Mutating a nanobody against a PTS sugar transporter subunit

The target is subunit IIB of a PTS sugar transporter from Mediterraneibacter.

Target sequence: MQGRPVKILIACGSGIATSTLAAQGVREICEERGIEAVIQKSNMSEVMSKASQVDIVFTTNMYREELPVPLMSVTALITGIGEEAVKKKCGDLLEEVASKI

Starting nanobody (VHH): DVQLVESGGGLVQAGGSLGLSCAASGTIYNIDIMGWYRQAPGKQREMVATSLRNGRTLYADSAKGRFTISRDNAKNTVYLQMNSLKPEDTAVYYCNYEYLDDYDEWHSYWGQGTQVTVSS

A model of the two together, with the target as the first chain:
Amino acid sequence: MQGRPVKILIACGSGIATSTLAAQGVREICEERGIEAVIQKSNMSEVMSKASQVDIVFTTNMYREELPVPLMSVTALITGIGEEAVKKKCGDLLEEVASKI
Amino acid sequence: DVQLVESGGGLVQAGGSLGLSCAASGTIYNIDIMGWYRQAPGKQREMVATSLRNGRTLYADSAKGRFTISRDNAKNTVYLQMNSLKPEDTAVYYCNYEYLDDYDEWHSYWGQGTQVTVSS
């Protein structure tokens, strides 16, 4: 049982469309798994400074710095290539994060 | 380079319909995302409808049930059929094309926009 909503940062390097689609895809995964979440969007340059304020970071671009919280690419939610595997992995990671807060 | 050419905008009475089209030309790779956004004066640009490579379509709540996006991949063209138009739909409508390159970087292109005006 989760004690509070999971704080999610979604970081995108381009366009309104990618950030909107990524956030919608992650929200749908949370709904399917019964996970309460609060989603915040940012650009890629803000990731390091905002990562300490959230429980997990999802990106739609390559990000190579280490973060104090879990980090995963969700680009497949937008392209559809490998989407089923990414949905499963994303949901499993979110459940793990939710269990520890 | 990519060029987006929009057409179909104009003036219409409330309750009327318009069809927008947008053709992409130039160096076209995968068509991962094509869609329509709009911006009314003093407001931020907002998504209206989006078509994904896997065939999934997304609509803003304000467009659901009234607008239909479709695409012709052979012509690199996306369409927006707008029915039951309201004065609140008045905006500049922009075509958007995005693709993911081999380095996992997104590229985004926008048309110059077409004005849609819905009068009461």

Residues are numbered sequentially along each chain, not by an antibody scheme. The site on the target combines helix residues I16, A17, T18, T20, L21, Q24, E28, T75, I78 and T79 with loop residues S14, G15, T60, N61, M62 and I81. Every structure and outcome here is computed, not measured. Each round mutates the parent sequence, meaning the best design so far.

Round 1. What does D104->I do in the binder's CDR3?

Prediction: It is expected to help. Aspartate only grazes target T60, N61 and M62, whereas isoleucine rests against N61 and M62 and forms a backbone-to-backbone hydrogen bond with M62. A nonpolar side chain probably suits the methionine better than a charged one. Binder E98 also gains a hydrogen bond to the backbone of target A17, and binder W110 meets target I16. The mutation is kept.

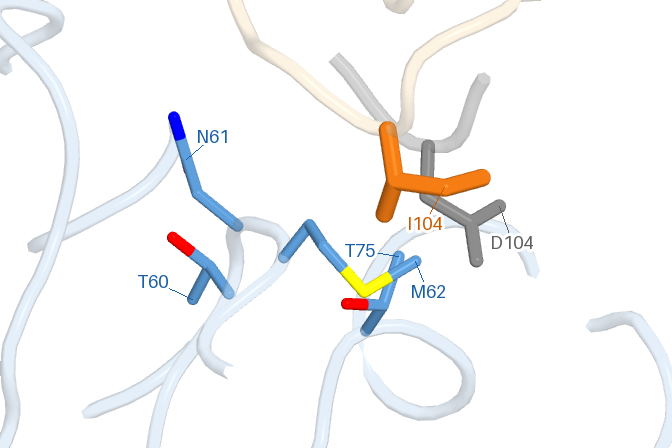
D104->I, with the old side chain gray, the new one orange, and target T60, N61, M62 and T75 blue. Dashes in these pictures mark polar contacts in a single prediction; the description keeps to bonds found in a majority of the models.

Round 2. How does the neighboring mutation E105->W fare?

Prediction: A large predicted loss. Glutamate hydrogen-bonds to target N61, and with tryptophan the binder cannot be placed reliably. The bulky ring may be unable to replace that polar link. E105 stays.

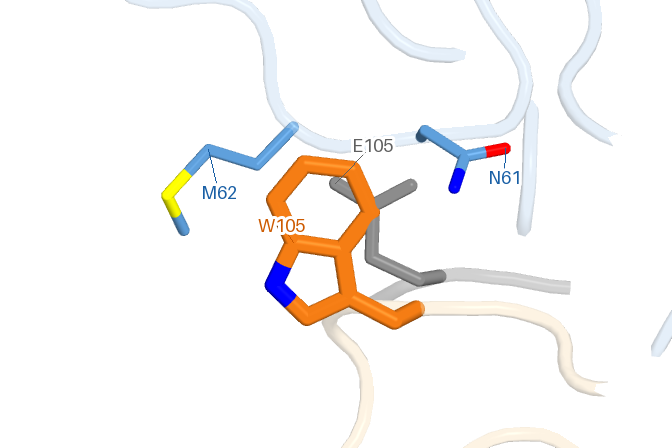
E105->W beside target N61 and M62.

Round 3. What follows from Y103->F, which removes a hydroxyl in CDR3?

Prediction: The variant comes out behind. Either ring only brushes target M62, so the local contacts do not explain the result. Elsewhere, hydrogen bonds to the target backbone disappear, from binder R56 to L77 and from binder E98 to I16 and T18. Y103 stays.

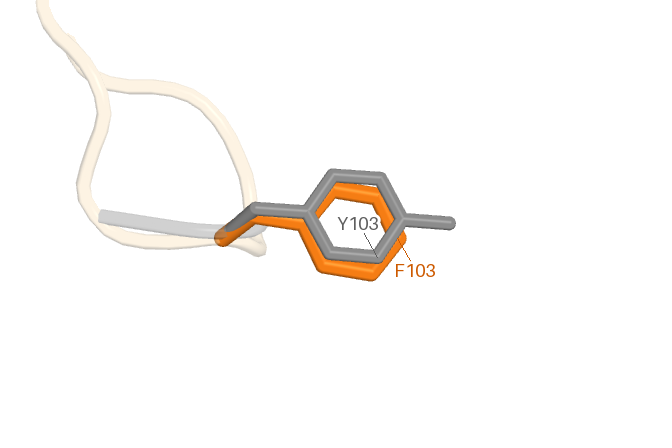
Y103->F, with no target residue near enough to draw.

Round 4. What is the effect of S108->R in CDR3?

Prediction: The predicted effect is negative. Serine scarcely reaches target S14 and G15, while arginine lies against both and hydrogen-bonds to S14. However, binder E98 loses its contact with target G15 and its bond to the I16 backbone. The long side chain may gain its contacts at a neighbor's expense, and it is not kept.

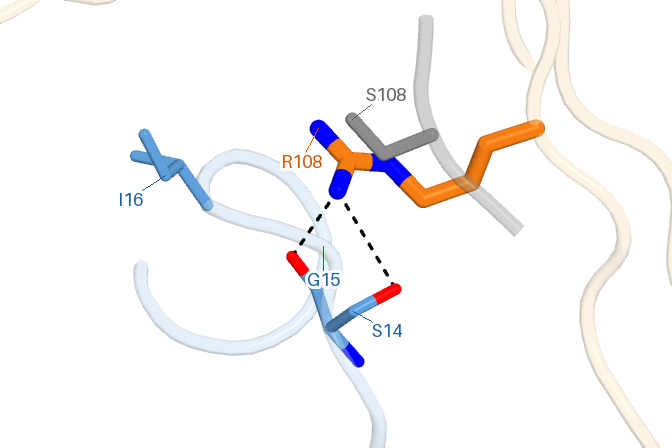
S108->R near target S14, G15 and I16.

Round 5. What happens with L52->I/W106->H, in CDR2 and CDR3?

Prediction: The pair is predicted to bind far worse, with no dependable placement on the target. In the parent sequence, L52 touches target I78, while W106 nestles among target T18, T60, I78 and T79 and hydrogen-bonds to the T60 backbone. Histidine may fill that space poorly, but this round cannot separate the mutations. Both are dropped.

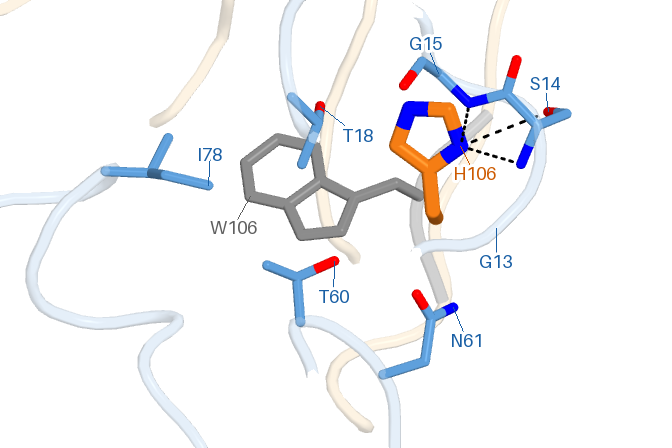
W106->H among target residues including T18, T60, N61 and I78.

Round 6. How does Y99->V in CDR3 compare with the parent sequence?

Prediction: It falls far behind, and the modelled complex becomes uncertain. Y99 has no steady contact with the target, so contacts offer no explanation. It may support the shape of CDR3, and it stays.

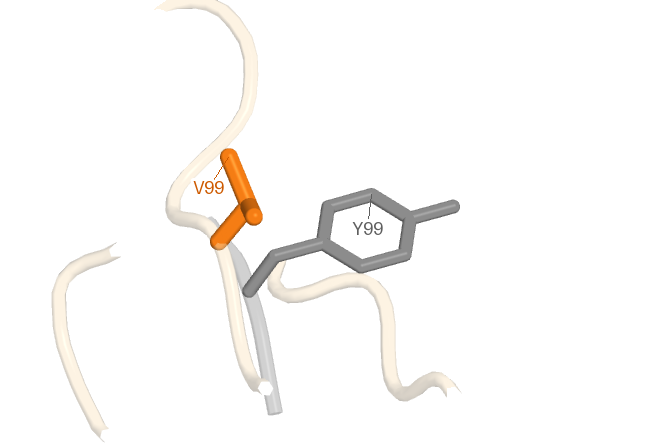
Y99->V, with no target residue within drawing range.

Round 7. What does L100->F do in the same loop?

Prediction: It is expected to hurt greatly. Leucine skims target T75 and T79, and phenylalanine settles against T75. But binder I104 loses its packing with target N61 and M62, and binder E105 loses its bond to N61. The larger ring plausibly shifts CDR3 away from that target loop. L100 stays.

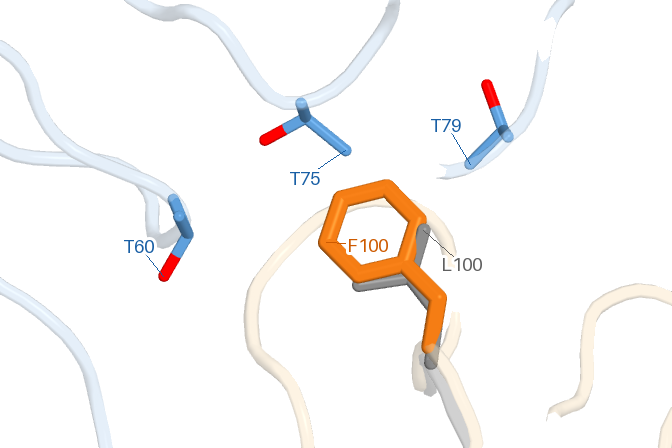
L100->F with target T60, T75 and T79.

Round 8. What comes of R56->L in CDR2?

Prediction: A predicted loss. Arginine hydrogen-bonds to the backbone of target L77 and forms a salt bridge with target E83. Leucine makes no lasting contact, probably because it lacks the reach, charge and hydrogen-bond donors. R56 stays.

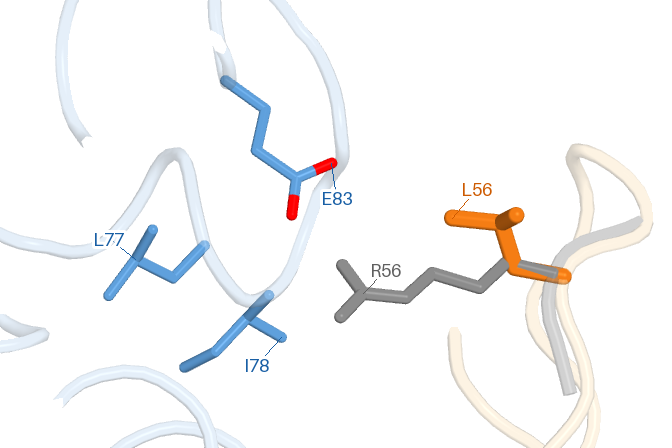
R56->L with target L77, I78 and E83.

Round 9. How does W106->N fare in CDR3?

Prediction: It is predicted to bind far worse. No reliable arrangement emerges once tryptophan leaves its place among target T18, T60, I78 and T79. Asparagine, like histidine in round 5, can donate a hydrogen bond, which suggests that the broad ring surface is what is missed. W106 stays.

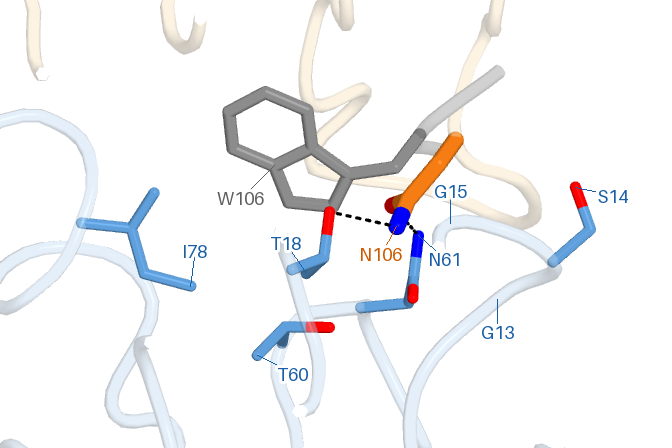
W106->N among target residues including T18, T60, N61 and I78.

Round 10. What is the effect of S108->N?

Prediction: A predicted gain. Serine's faint contact with target S14 and G15 becomes a hydrogen bond to S14. Arginine also bonded there, so asparagine's compact size may be the difference. Elsewhere the changes are mixed: binder E98 gains contact with target T18 but loses bonds to the I16 and A17 backbone, and binder R56 loses its salt bridge to target E83. N108 joins the parent sequence.

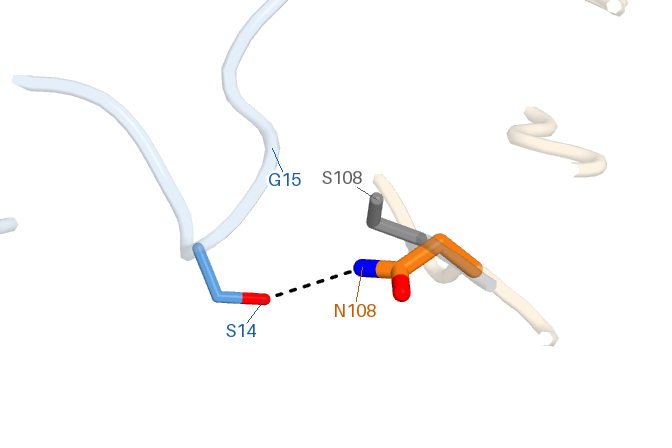
S108->N beside target S14 and G15.

Round 11. What happens with L52->V/N54->G in CDR2?

Prediction: The pair comes out ahead. Valine only grazes target L21 and I78, where leucine sat firmly, and glycine gives up asparagine's hydrogen bond to the backbone of target T79. Meanwhile binder R56 leaves target L77 to lie along L21 and form a salt bridge with E28, and binder E98 bonds to the backbone of target T18. Smaller residues may let the binder settle differently, though neither can be credited alone. Both are kept.

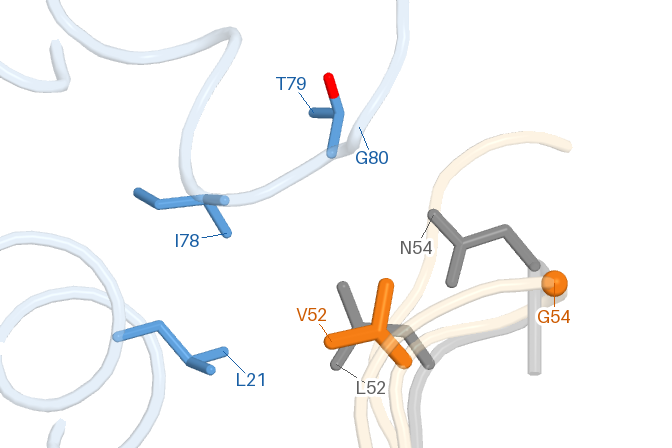
L52->V/N54->G with target L21, I78, T79 and G80.

Round 12. What does N30->S do in CDR1?

Prediction: The predicted effect is about neutral. Neither residue holds a contact with the target, which fits the result, although binder E98 adds a hydrogen bond to target T18. The parent sequence is unchanged.

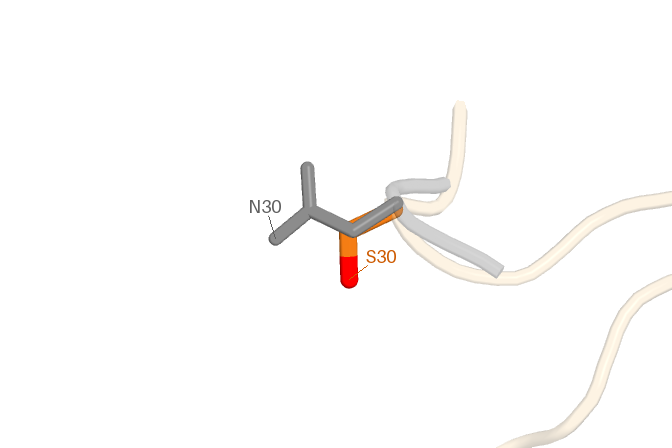
N30->S, with no target residue close enough to show.

Round 13. What follows from L58->D in CDR2?

Prediction: The variant comes out roughly level. Leucine leans on target L21, which aspartate hardly reaches. Binder R56 also loses contact with L21, while binder I33 gains contact with target A17. The leucine's packing appears dispensable, but the mutation is not carried forward.

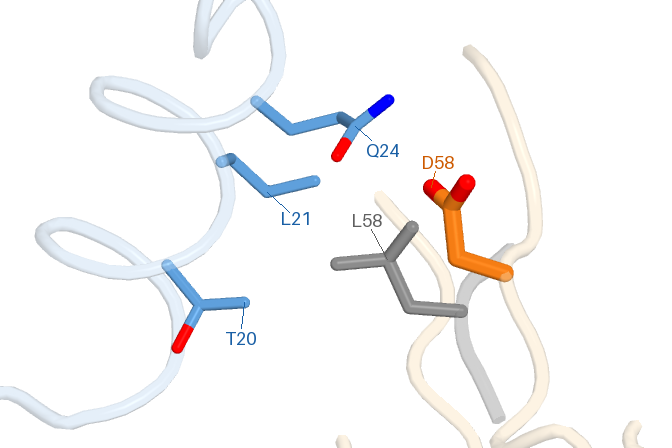
L58->D near target T20, L21 and Q24.

Round 14. How does V52->L/I104->D, restoring two starting residues, fare?

Prediction: A large predicted loss. Leucine regains target I78, but aspartate gives up isoleucine's packing with target N61 and M62 and the backbone bond to M62. Binder R56 also loses target L21 and E28. Round 1 suggests that position 104 contributes, though its share is not isolated here. Neither reversal is kept.

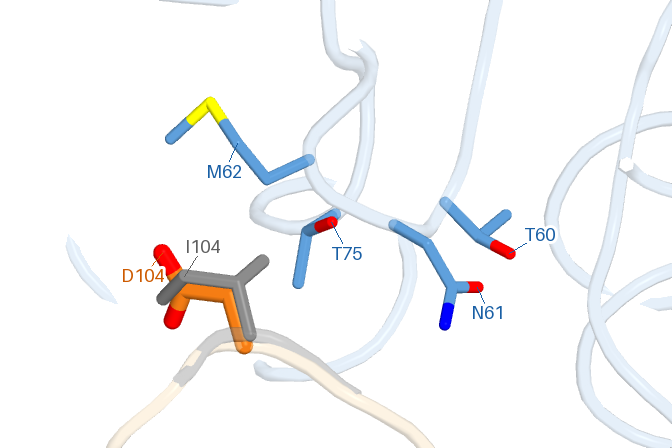
I104->D with target T60, N61, M62 and T75.

Round 15. What is the effect of V52->R?

Prediction: It is expected to hurt. Where valine made only light contact, arginine bonds to the backbone of target I78, presses on T79 and forms a salt bridge with E83. Binder R56 also pairs with E83 and loses target L21. Crowding two positive charges together might offset the gains, but the contacts do not clearly explain the result. V52 stays.

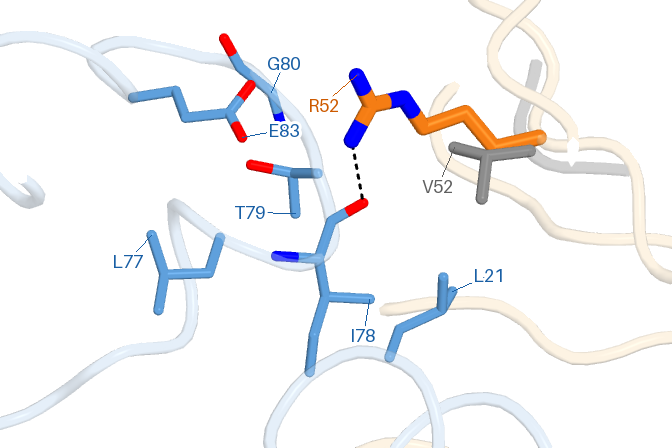
V52->R near target residues including L21, I78, T79 and E83.

Round 16. What comes of E98->V/N108->K in CDR3?

Prediction: The predicted effect is strongly negative. Glutamate touches target G15 and hydrogen-bonds to the backbone of A17 and T18, and valine keeps none of this. A carboxylate generally suits the exposed backbone NH groups at the start of a helix. Lysine also loses asparagine's bond to target S14, so either mutation could be responsible. Both are dropped.

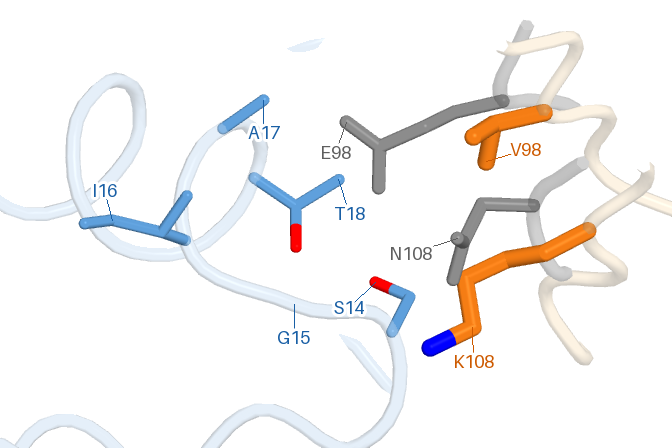
E98->V/N108->K with target S14, G15, I16, A17 and T18.

The best design overall carries L52->V/N54->G/D104->I/S108->N. It is predicted to bind far better than the starting nanobody, with moderate confidence in the modelled interface.

Final sequence: DVQLVESGGGLVQAGGSLGLSCAASGTIYNIDIMGWYRQAPGKQREMVATSVRGGRTLYADSAKGRFTISRDNAKNTVYLQMNSLKPEDTAVYYCNYEYLDDYIEWHNYWGQGTQVTVSS

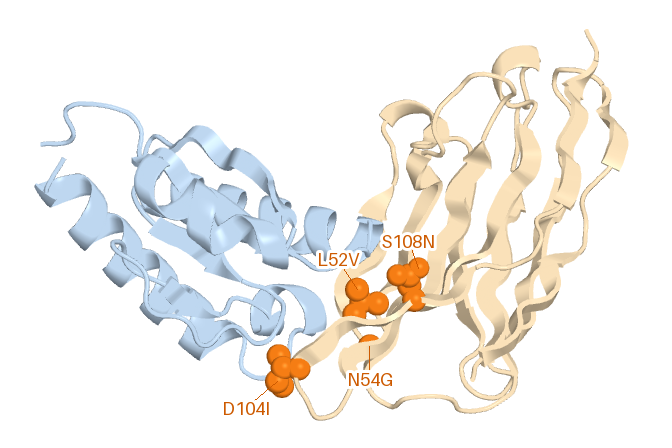
The final complex, with the target pale blue, the binder pale orange, and side chains that differ from the start as orange spheres.

Against this target, the predictions favor an interface carried mainly by CDR3. They favor a large aromatic at binder position 106, lying among target T18, T60, T75, I78 and T79, and a nonpolar isoleucine at 104 against target N61 and M62. Polar partners surround these: binder E105 for target N61, a compact N108 for target S14, and probably E98 for the backbone of target A17 and T18.

In CDR2 they favor arginine at 56, reaching target L21 and E28, together with the small pair V52 and G54. Binder Y37 and W110 cover target I16, binder T50 meets target A17, and binder I31 meets target T79 and I81, though none of these was varied. Binder positions 30 and 58 tolerate the replacements tried.

The predictions disfavor shrinking the binder's W106, placing bulky rings at 100 or 105, and putting arginine at 52 or 108, even though it adds contacts. They also favor keeping binder Y99 and Y103, despite how little these touch the target.